# A nanobody against C-type lectin domain family 12 member B

Target, C-type lectin domain family 12 member B from Laurasiatheria (possibly a single domain): MEEEFLKAQISNLLMTQGQIAIKLCRELIIHTSDHRCNPCPKTWQWYQKSCYYFATNEEKTWSNSRKNCMDKNSTLVKIDSLEEKDFLKSQPFPKFSFFWLGLSWDPSGRSWLWEDGSVPSPFLFGTKEYAQTNGSKRCAYFQKGNVYLSRCSAEISWVCEKTAALVKIDDLD

Starting nanobody: QVQLQESGGGLVQAGGSLRLSCAASGNTSGVNTMGWYRQAPGKEREFVAAIAEDIEPNYADSVKGRFTISRDNAKNTVYLQMNSLKPEDTAVYYCASLANQYWGQGTQVTVSS

The predicted pose of the binder on its target:
């Protein structure tokens, strides 16, 4: 009980430190054009506290896209906020504008879940038809600001996401 | 690895229709998303439409309601039905595939007023 409370406080402090470090690094890049503190790997796009990999040359099933992201120590993209949704909508995808999300139907709980087990926020769905599965359409993709459902066997592009590194100041040296 | 050949362009009066074809050949396994781009003289190449199996067709706002993209998997061919054509639609139209990043020669569409 007391241990669980302390663990939660430690987790919150670490998260706050990471958020502050990312904000400072972003200000440094904007005002000085010093890109040495970019917390994301080469070819990944940095936005807020996350790094994004846009698969622009390949098309895979949902499961194979997920495996590709796991091999990169990441997950299929999760949309946590309206700001993140707008960021993804605004990205200049090289040829086509749709990609797999880390959102799929969980038949055991009869709900849509992100890969981390959380439920999607209501703002994500433009309508309420996502409250029920359409039988064979058990995976979700993003197209120009909207979330759609498809068979998980469809082969399209995907986006991976991972947390930007929390301690980047030492790595900048 | 995949060759894309556009056809069906030509000269048409405003309000008319054309149907473009894009035939895919070579190793077409793993080619799922196909689409169309266009480039008017002096302008950047712009997205027109895309189609993929089990995915809602995607259209540029400027062509929604007038253009329809479709696919014949047996022929490995993608079509762009262009209705209610406008002079602003005049451009070279290019077929595109995500699996191959090379642009073909395109097919010229000219819409006279």
């Amino acid at each position: 009980m007391e241990e669980e409370f302390l663990k939660a406080q430690i987790s919150n402090l670490l998260m706050t430190q990471g958020q502050i470090a990312i904000k400072l690094c972003r200000e440094l890049i904007i005002h000085t054009s010093d890109h040495r503190c970019n917390p994301c790997p080469k070819t990944w796009q940095w936005y807020q506290k996350s790094c994004y990999y846009f698969a622009t040359n390949e098309e895979k099933t949902w499961s194979n896209s997920r495996k590709n992201c796991m091999d990169k120590n990441s997950t299929l993209v999760k949309i946590d906020s309206l700001e993140e949704k707008d960021f993804l909508k605004s990205q200049p995808f090289p040829k086509f504008s749709f990609f797999w999300l880390g959102l799929s139907w969980d038949p055991s709980g009869r709900s849509w879940l992100w890969e981390d087990g959380s439920v999607p926020s209501p703002f994500l769905f433009g309508t309420k038809e996502y409250a029920q599965t359409n039988g064979s359409k058990r995976c979700a993709y993003f197209q120009k600001g909207n979330v759609y459902l498809s068979r998980c066997s469809a082969e399209i592009s995907w986006v991976c996401e991972k947390t930007a590194a929390l301690v980047k100041i030492d790595d900048l040296d | 690895q995949v060759q894309l050949q556009e056809s069906g362009g030509g000269l048409v009066q405003a309000g008319g229709s054309l149907r473009l074809s894009c035939a895919a050949s070579g190793n077409t396994s793993g080619v799922n998303t196909m689409g169309w781009y266009r480039q008017a003289p002096g302008k950047e190449r712009e997205f027109v439409a895309a189609i993929a199996e089990d995915i809602e067709p995607n259209y540029a706002d400027s062509v929604k309601g007038r253009f329809t993209i479709s696919r014949d998997n047996a022929k490995n061919t993608v079509y762009l039905q262009m209705n209610s054509l406008k002079p602003e639609d005049t451009a070279v139209y290019y077929c595109a595939s995500l699996a191959n990043q090379y642009w073909g020669q395109g097919t010229q569409v000219t819409v006279s007023s």

The site combined target loops carrying Glu59, Lys95, Phe96, Phe98, Glu155 and Ile156 with strands carrying Tyr141, Gln143 and Ser150. All three nanobody CDRs reached it, along with framework residues Tyr37 and Phe47. Numbering is sequential along each chain and follows no antibody scheme.

Structures and outcomes alike were computed, not measured, with each effect reflecting how a prediction model scored the interface. Every variant carried swaps in the nanobody and was compared with the template, the best design up to that point.

## Polar contacts of CDR1 and CDR2

Thr33→Arg, in CDR1, made predicted affinity fall sharply. The threonine had hydrogen-bonded to target Glu59 through both backbone and side chain while resting against target Phe96 and Phe98. The variant could not be placed reliably, so crowding by the long arginine is only an inference.

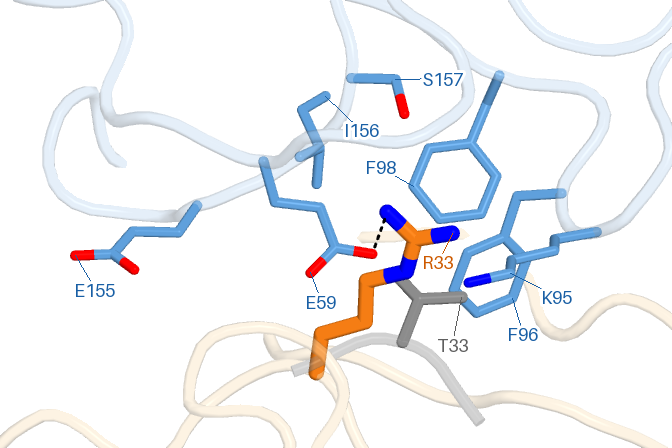
Thr33→Arg near target Glu59, Phe96 and Phe98, with the old side chain gray, the new one orange and target residues blue. The close-ups each come from a single predicted structure, whose polar contacts are dashed; some don't hold up in repeat predictions, and the text doesn't count them.

With Asp54→Arg, in CDR2, predicted binding was greatly reduced. The aspartate had formed a salt bridge with target Arg151 and a backbone hydrogen bond to target Ser150. No trustworthy complex emerged, but reversing the charge plausibly turned attraction into repulsion.

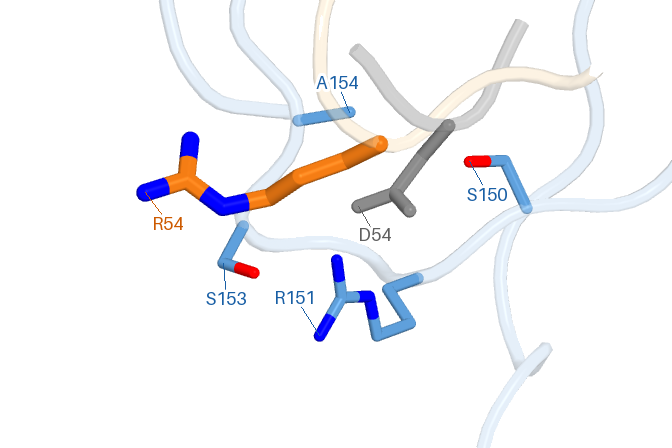
Asp54→Arg beside target Ser150 and Arg151.

## CDR2 and CDR3 around target Phe96

Glu56→Arg/Leu98→Arg left predicted binding essentially unchanged. In CDR2, Arg56 kept the backbone hydrogen bonds to target Tyr141 and Gln143, which need no particular side chain, and reached target Tyr148. In CDR3, Arg98 still touched target Glu59 but lost the leucine's contact with target Phe96. The effects may have cancelled, and the template stayed.

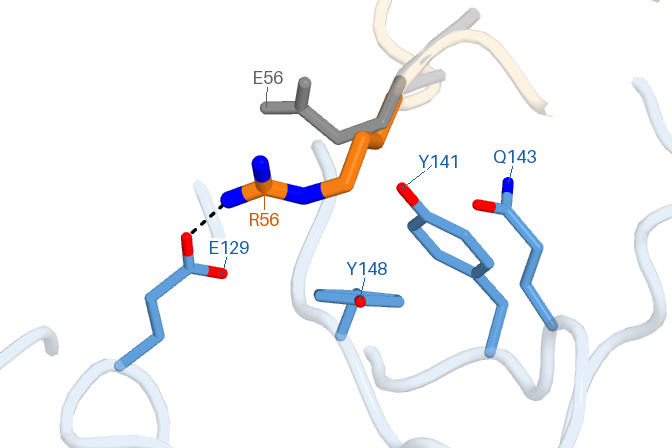
Glu56→Arg among target Tyr141, Gln143 and Tyr148.

Leu98→Ala outperformed the template in silico. Alanine preserved the contacts with target Glu59 and Phe96, and its backbone now hydrogen-bonded to those of target Asn57 and Glu58. The smaller side chain probably let the main chains approach each other. Despite losing some CDR2 packing, this variant became the template.

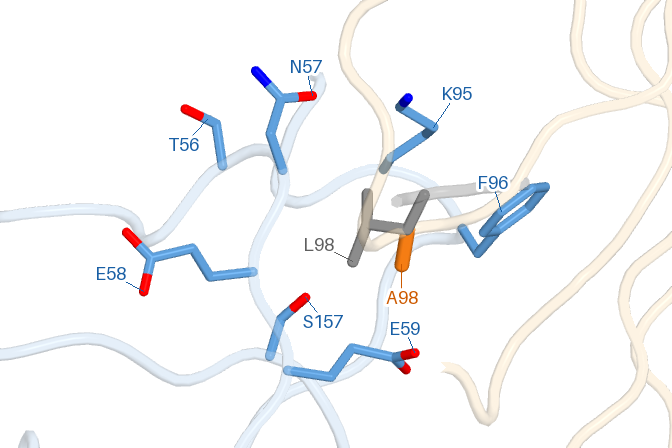
Leu98→Ala near target Asn57, Glu58, Glu59 and Phe96.

Predicted affinity was lower for Tyr59→Trp/Ala98→Leu. The CDR2 tyrosine had no stable partner, and tryptophan only grazed target Lys144. The restored leucine touched target Phe96 but lost the main-chain pairing, while binder Ser97 and Asn100 lost backbone hydrogen bonds to target Lys95. The reversion is the likelier cause, although the tryptophan was never tested alone.

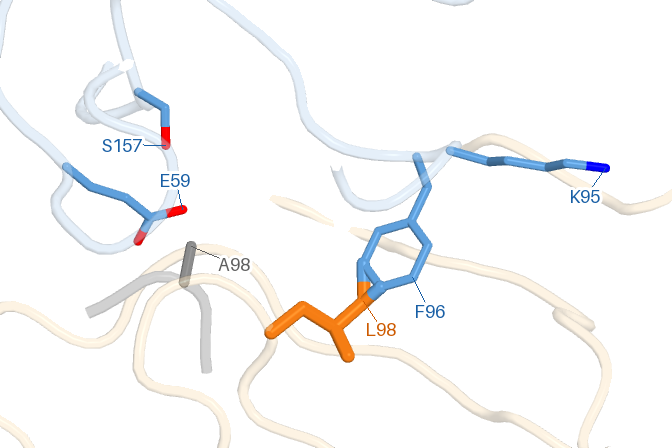
Ala98→Leu near target Glu59, Lys95 and Phe96.

Ala50→Trp, in CDR2, was far inferior by the score. Alanine had sat against target Phe96, and tryptophan reached target Phe98 and Gln143 as well. The added contacts do not explain the drop, though the bulky ring may have fitted poorly in so close a space.

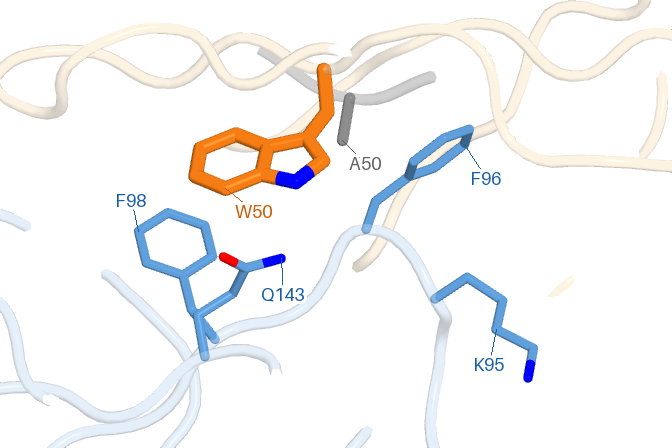
Ala50→Trp against target Phe96, Phe98 and Gln143.

## CDR1 beside target Glu59 and Glu155

Asn32→Thr greatly reduced predicted binding. Asparagine had bridged two target loops, bonding through its backbone to Glu59 and through its side chain to the backbone of Glu155. Threonine still bonded to both, but reached Glu59 through its side chain instead and no longer packed against Glu155. The geometry of this bridge therefore seemed to matter.

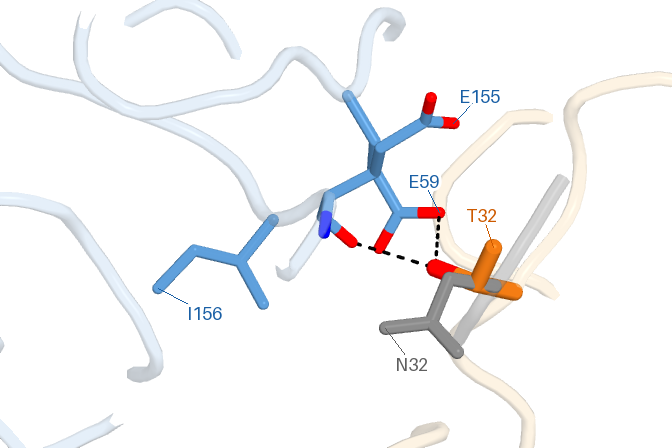
Asn32→Thr between target Glu59 and Glu155.

Gly30→Arg underperformed in silico. Glycine had only brushed target Glu59 and Glu155, and arginine merely brushed Glu59, forming no salt bridge. Such faint contacts explain little, but the loop may have depended on glycine's flexibility.

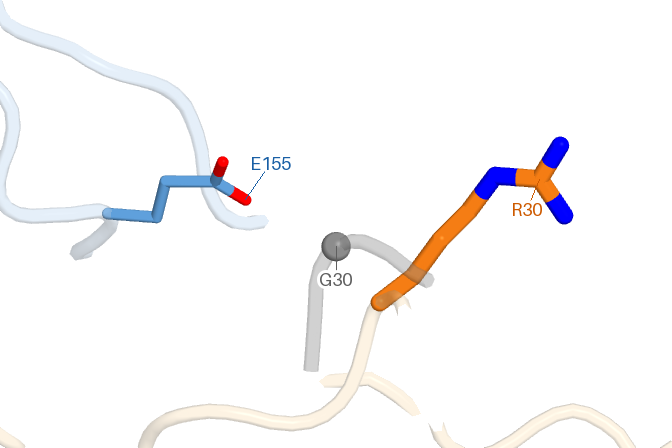
Gly30→Arg near target Glu155.

For Asn32→Asp/Asn58→Thr, predicted affinity was much lower. Asn32 had linked the target's acidic loops, and Asn58, in CDR2, had leaned on target Gln143. A negative charge between glutamates could be unfavorable, but the variant had no dependable placement and the two swaps could not be separated.

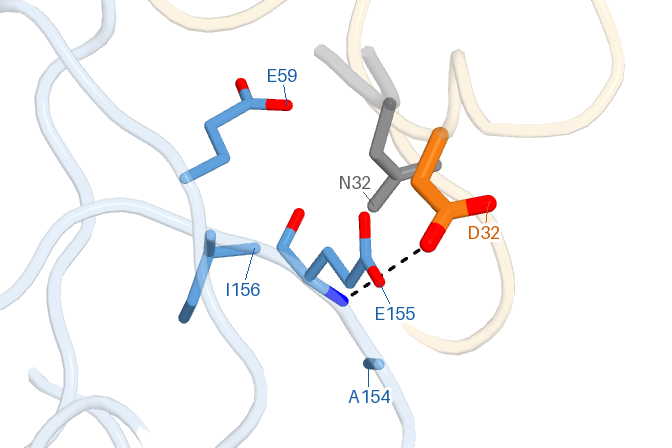
Asn32→Asp near target Glu59 and Glu155.

## The aromatic patch and its neighbors

Predicted affinity rose with Asn58→His. Where asparagine had touched only target Gln143, the histidine ring also lay against target Phe98 and Tyr148 and hydrogen-bonded to target Tyr141. A polar ring plausibly suited these aromatic neighbors. The salt bridge between binder Asp54 and target Arg151 disappeared, suggesting that it was dispensable. His58 was carried forward.

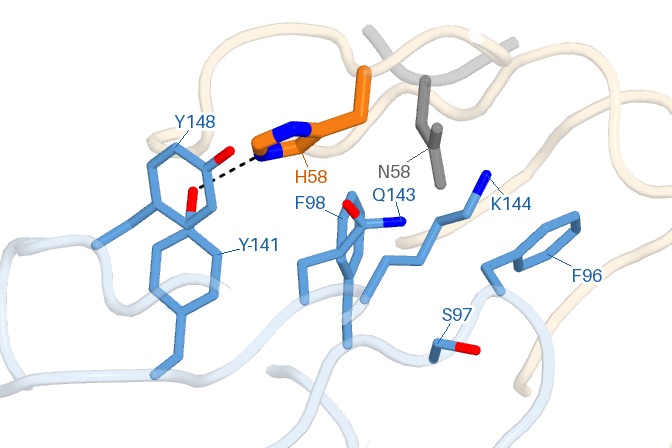
Asn58→His among target Phe98, Tyr141, Gln143 and Tyr148.

Ile55→Val/Ala98→Tyr underperformed by a wide margin in silico. In CDR2, valine kept the isoleucine's contacts with target Phe98 and Tyr141 but no longer reached target Ala154 or Ile156. Tyrosine lay against target Phe96 and Ser97, giving up the backbone bond to target Asn57, and nearby bonds to target Lys95 and Phe96 also vanished. Either swap, or both, could have been responsible.

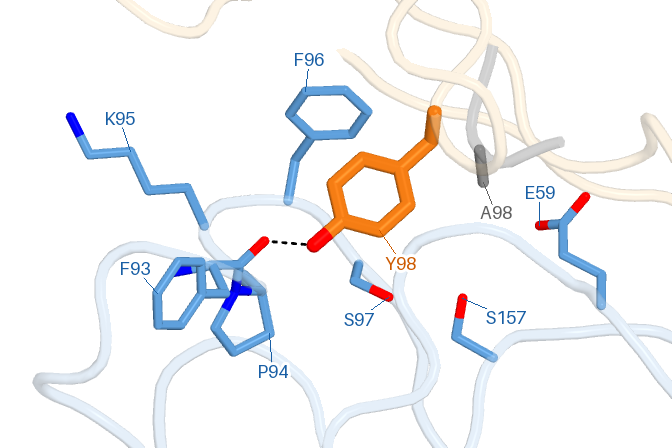
Ala98→Tyr near target Lys95, Phe96 and Ser97.

Asn32→Ile/Ile55→Glu was also far inferior by the score. The model found no convincing arrangement for this complex. Chemically, the pair removed the amide that had bonded to target Glu155 and put a charge into the hydrophobic patch around target Phe98 and Ile156, so both swaps were suspect.

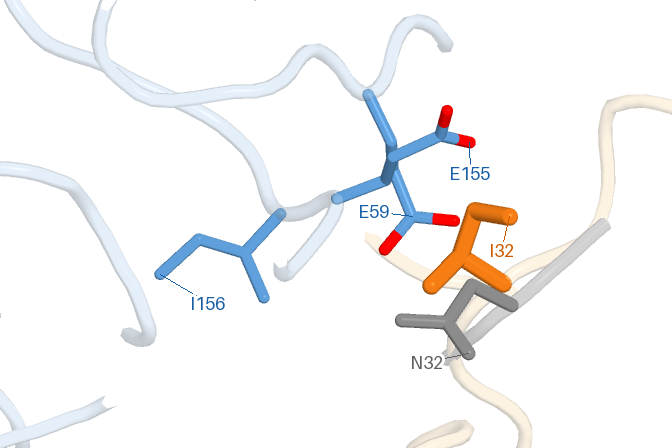
Asn32→Ile near target Glu59 and Glu155, with the variant laid onto the template's pose.

With His58→Ala, predicted binding was about the same. Alanine retained target Phe98 and Gln143 as partners but lost Tyr141 and Tyr148. The ring's extra contacts thus appeared unnecessary, and the earlier gain may have owed more to replacing asparagine or to the shared contact with Phe98. The template kept His58.

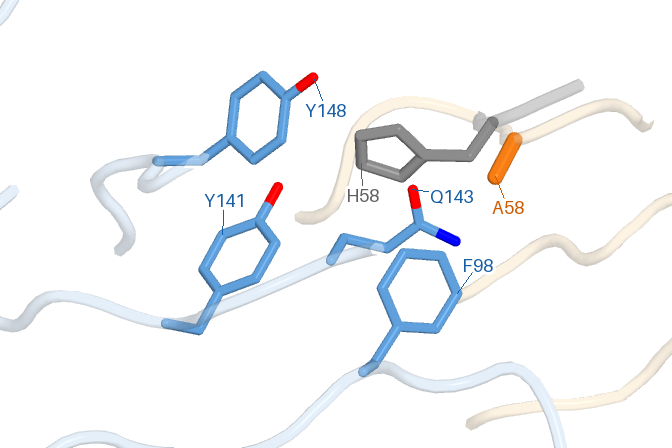
His58→Ala near target Phe98, Tyr141, Gln143 and Tyr148.

Gly35→Leu/His58→Ala was superior by the score. In CDR1, glycine had hardly reached target Phe96, whereas leucine packed against target Ser97. Binder Tyr37 moved its hydrogen bond from the backbone of target Phe96 to that of Lys95, and binder Ala52 regained target Phe98. Ala58 made the same contacts as when it was neutral alone, so the gain probably came from leucine filling empty space. Both swaps entered the template.

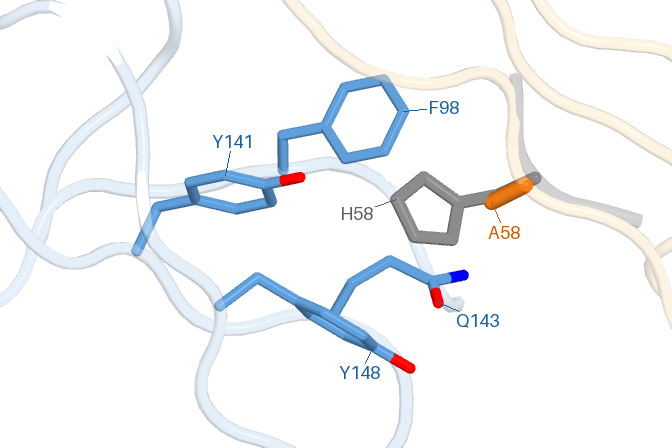
His58→Ala, here accompanied by Gly35→Leu, near target Phe98 and Gln143.

## CDR1 and CDR2 on either side of target Ile156

Asn32→Asp, this time alone, sent predicted affinity steeply down. The backbone bond to target Glu59 survived, but the bond to the backbone of target Glu155 was lost and a negative charge now sat close to Glu59. Aspartate resembles asparagine in shape but cannot donate a side-chain hydrogen bond, so both the missing donor and repulsion likely contributed.

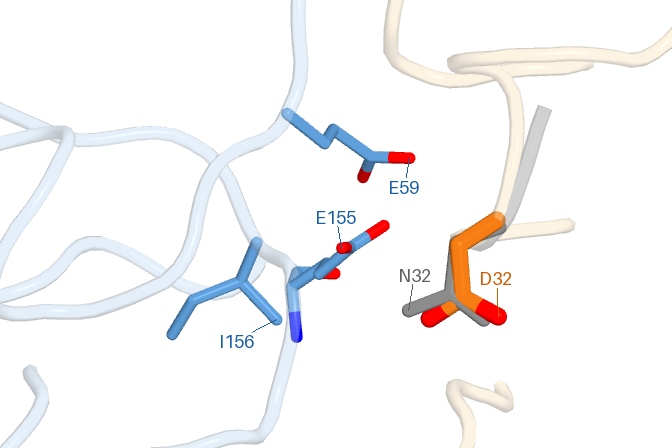
Asn32→Asp between target Glu59 and Glu155.

Predicted binding was greatly reduced by Thr33→Ile. Isoleucine kept the backbone bond to target Glu59 and the contact with target Phe98, and added packing against target Glu59 and Ile156. However, the hydroxyl's bond to Glu59 was gone, and binder Leu35 left target Ser97. Together with the arginine result, this suggested a need for a small hydrogen-bonding side chain.

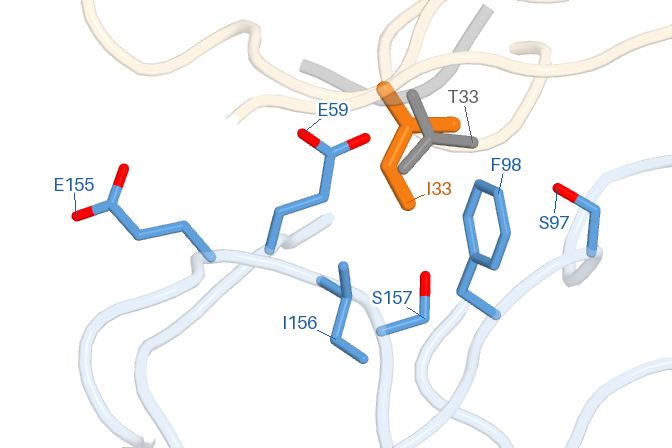
Thr33→Ile among target Glu59, Phe98 and Ile156.

Leu35→Arg gave much lower predicted affinity. Arginine only skimmed target Phe96 and Ser97, while binder Tyr37 lost its bond to target Lys95 and binder Ala58 lost target Gln143. A long, charged side chain probably could not settle where leucine had fitted.

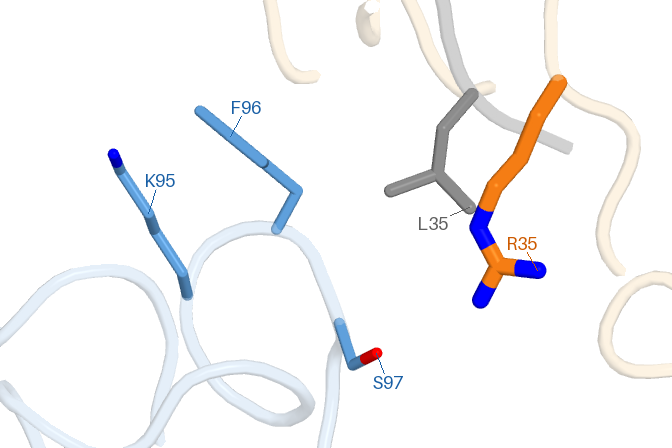
Leu35→Arg near target Lys95, Phe96 and Ser97.

Ile55→Thr was inferior by the score. Like valine, threonine held target Phe98 and Tyr141 but fell short of target Ala154 and Ile156. Binder Leu35 also lost target Ser97. New backbone bonds from binder Glu56 and Tyr59 did not compensate, suggesting that isoleucine's hydrophobic reach mattered.

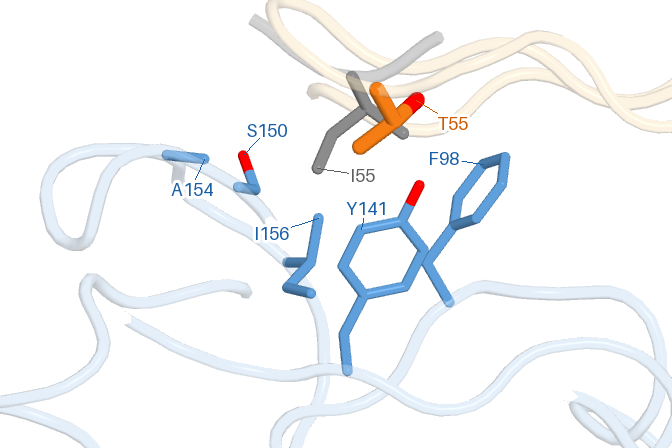
Ile55→Thr near target Phe98, Tyr141, Ala154 and Ile156.

## The interface as a whole

The best design carried Gly35→Leu/Asn58→Ala/Leu98→Ala relative to the start. Its predicted affinity was much higher, and its interface was modelled with confidence.

Final nanobody: QVQLQESGGGLVQAGGSLRLSCAASGNTSGVNTMLWYRQAPGKEREFVAAIAEDIEPAYADSVKGRFTISRDNAKNTVYLQMNSLKPEDTAVYYCASAANQYWGQGTQVTVSS

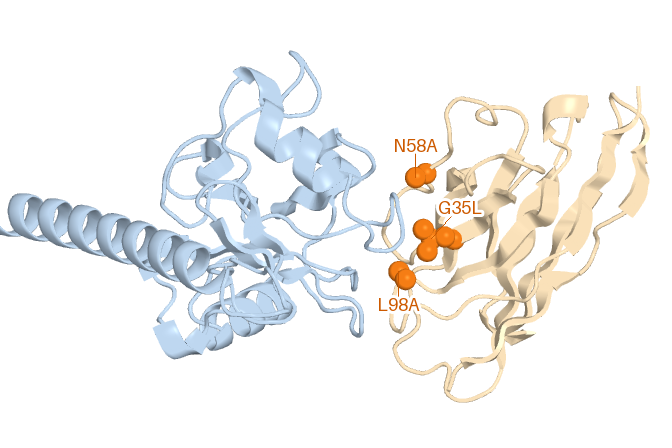
The final complex, with the target pale blue, the nanobody pale orange and side chains that differ from the start as orange spheres.

Against this target, the predictions favor a precise polar anchor beside closely fitted hydrophobic packing. The anchor is binder Asn32 and Thr33, whose neutral amide and hydroxyl serve target Glu155 and Glu59. The packing centers on target Phe98, met by binder Ile55 and small side chains at positions 50, 52 and 58, although histidine also suits 58. Along the target's Lys95–Ser97 loop, the predictions favor leucine at binder position 35, flanked by Tyr37 and Phe47, and alanine at binder position 98, which appears to let CDR3 lie close.

They disfavor replacing Asn32 or Thr33, even with similar shapes, as well as tryptophan at binder position 50, a shorter polar residue at 55, and arginine at 30, 35 or 54. Extra contacts alone were a poor guide when they came with crowding or cost a well-placed hydrogen bond.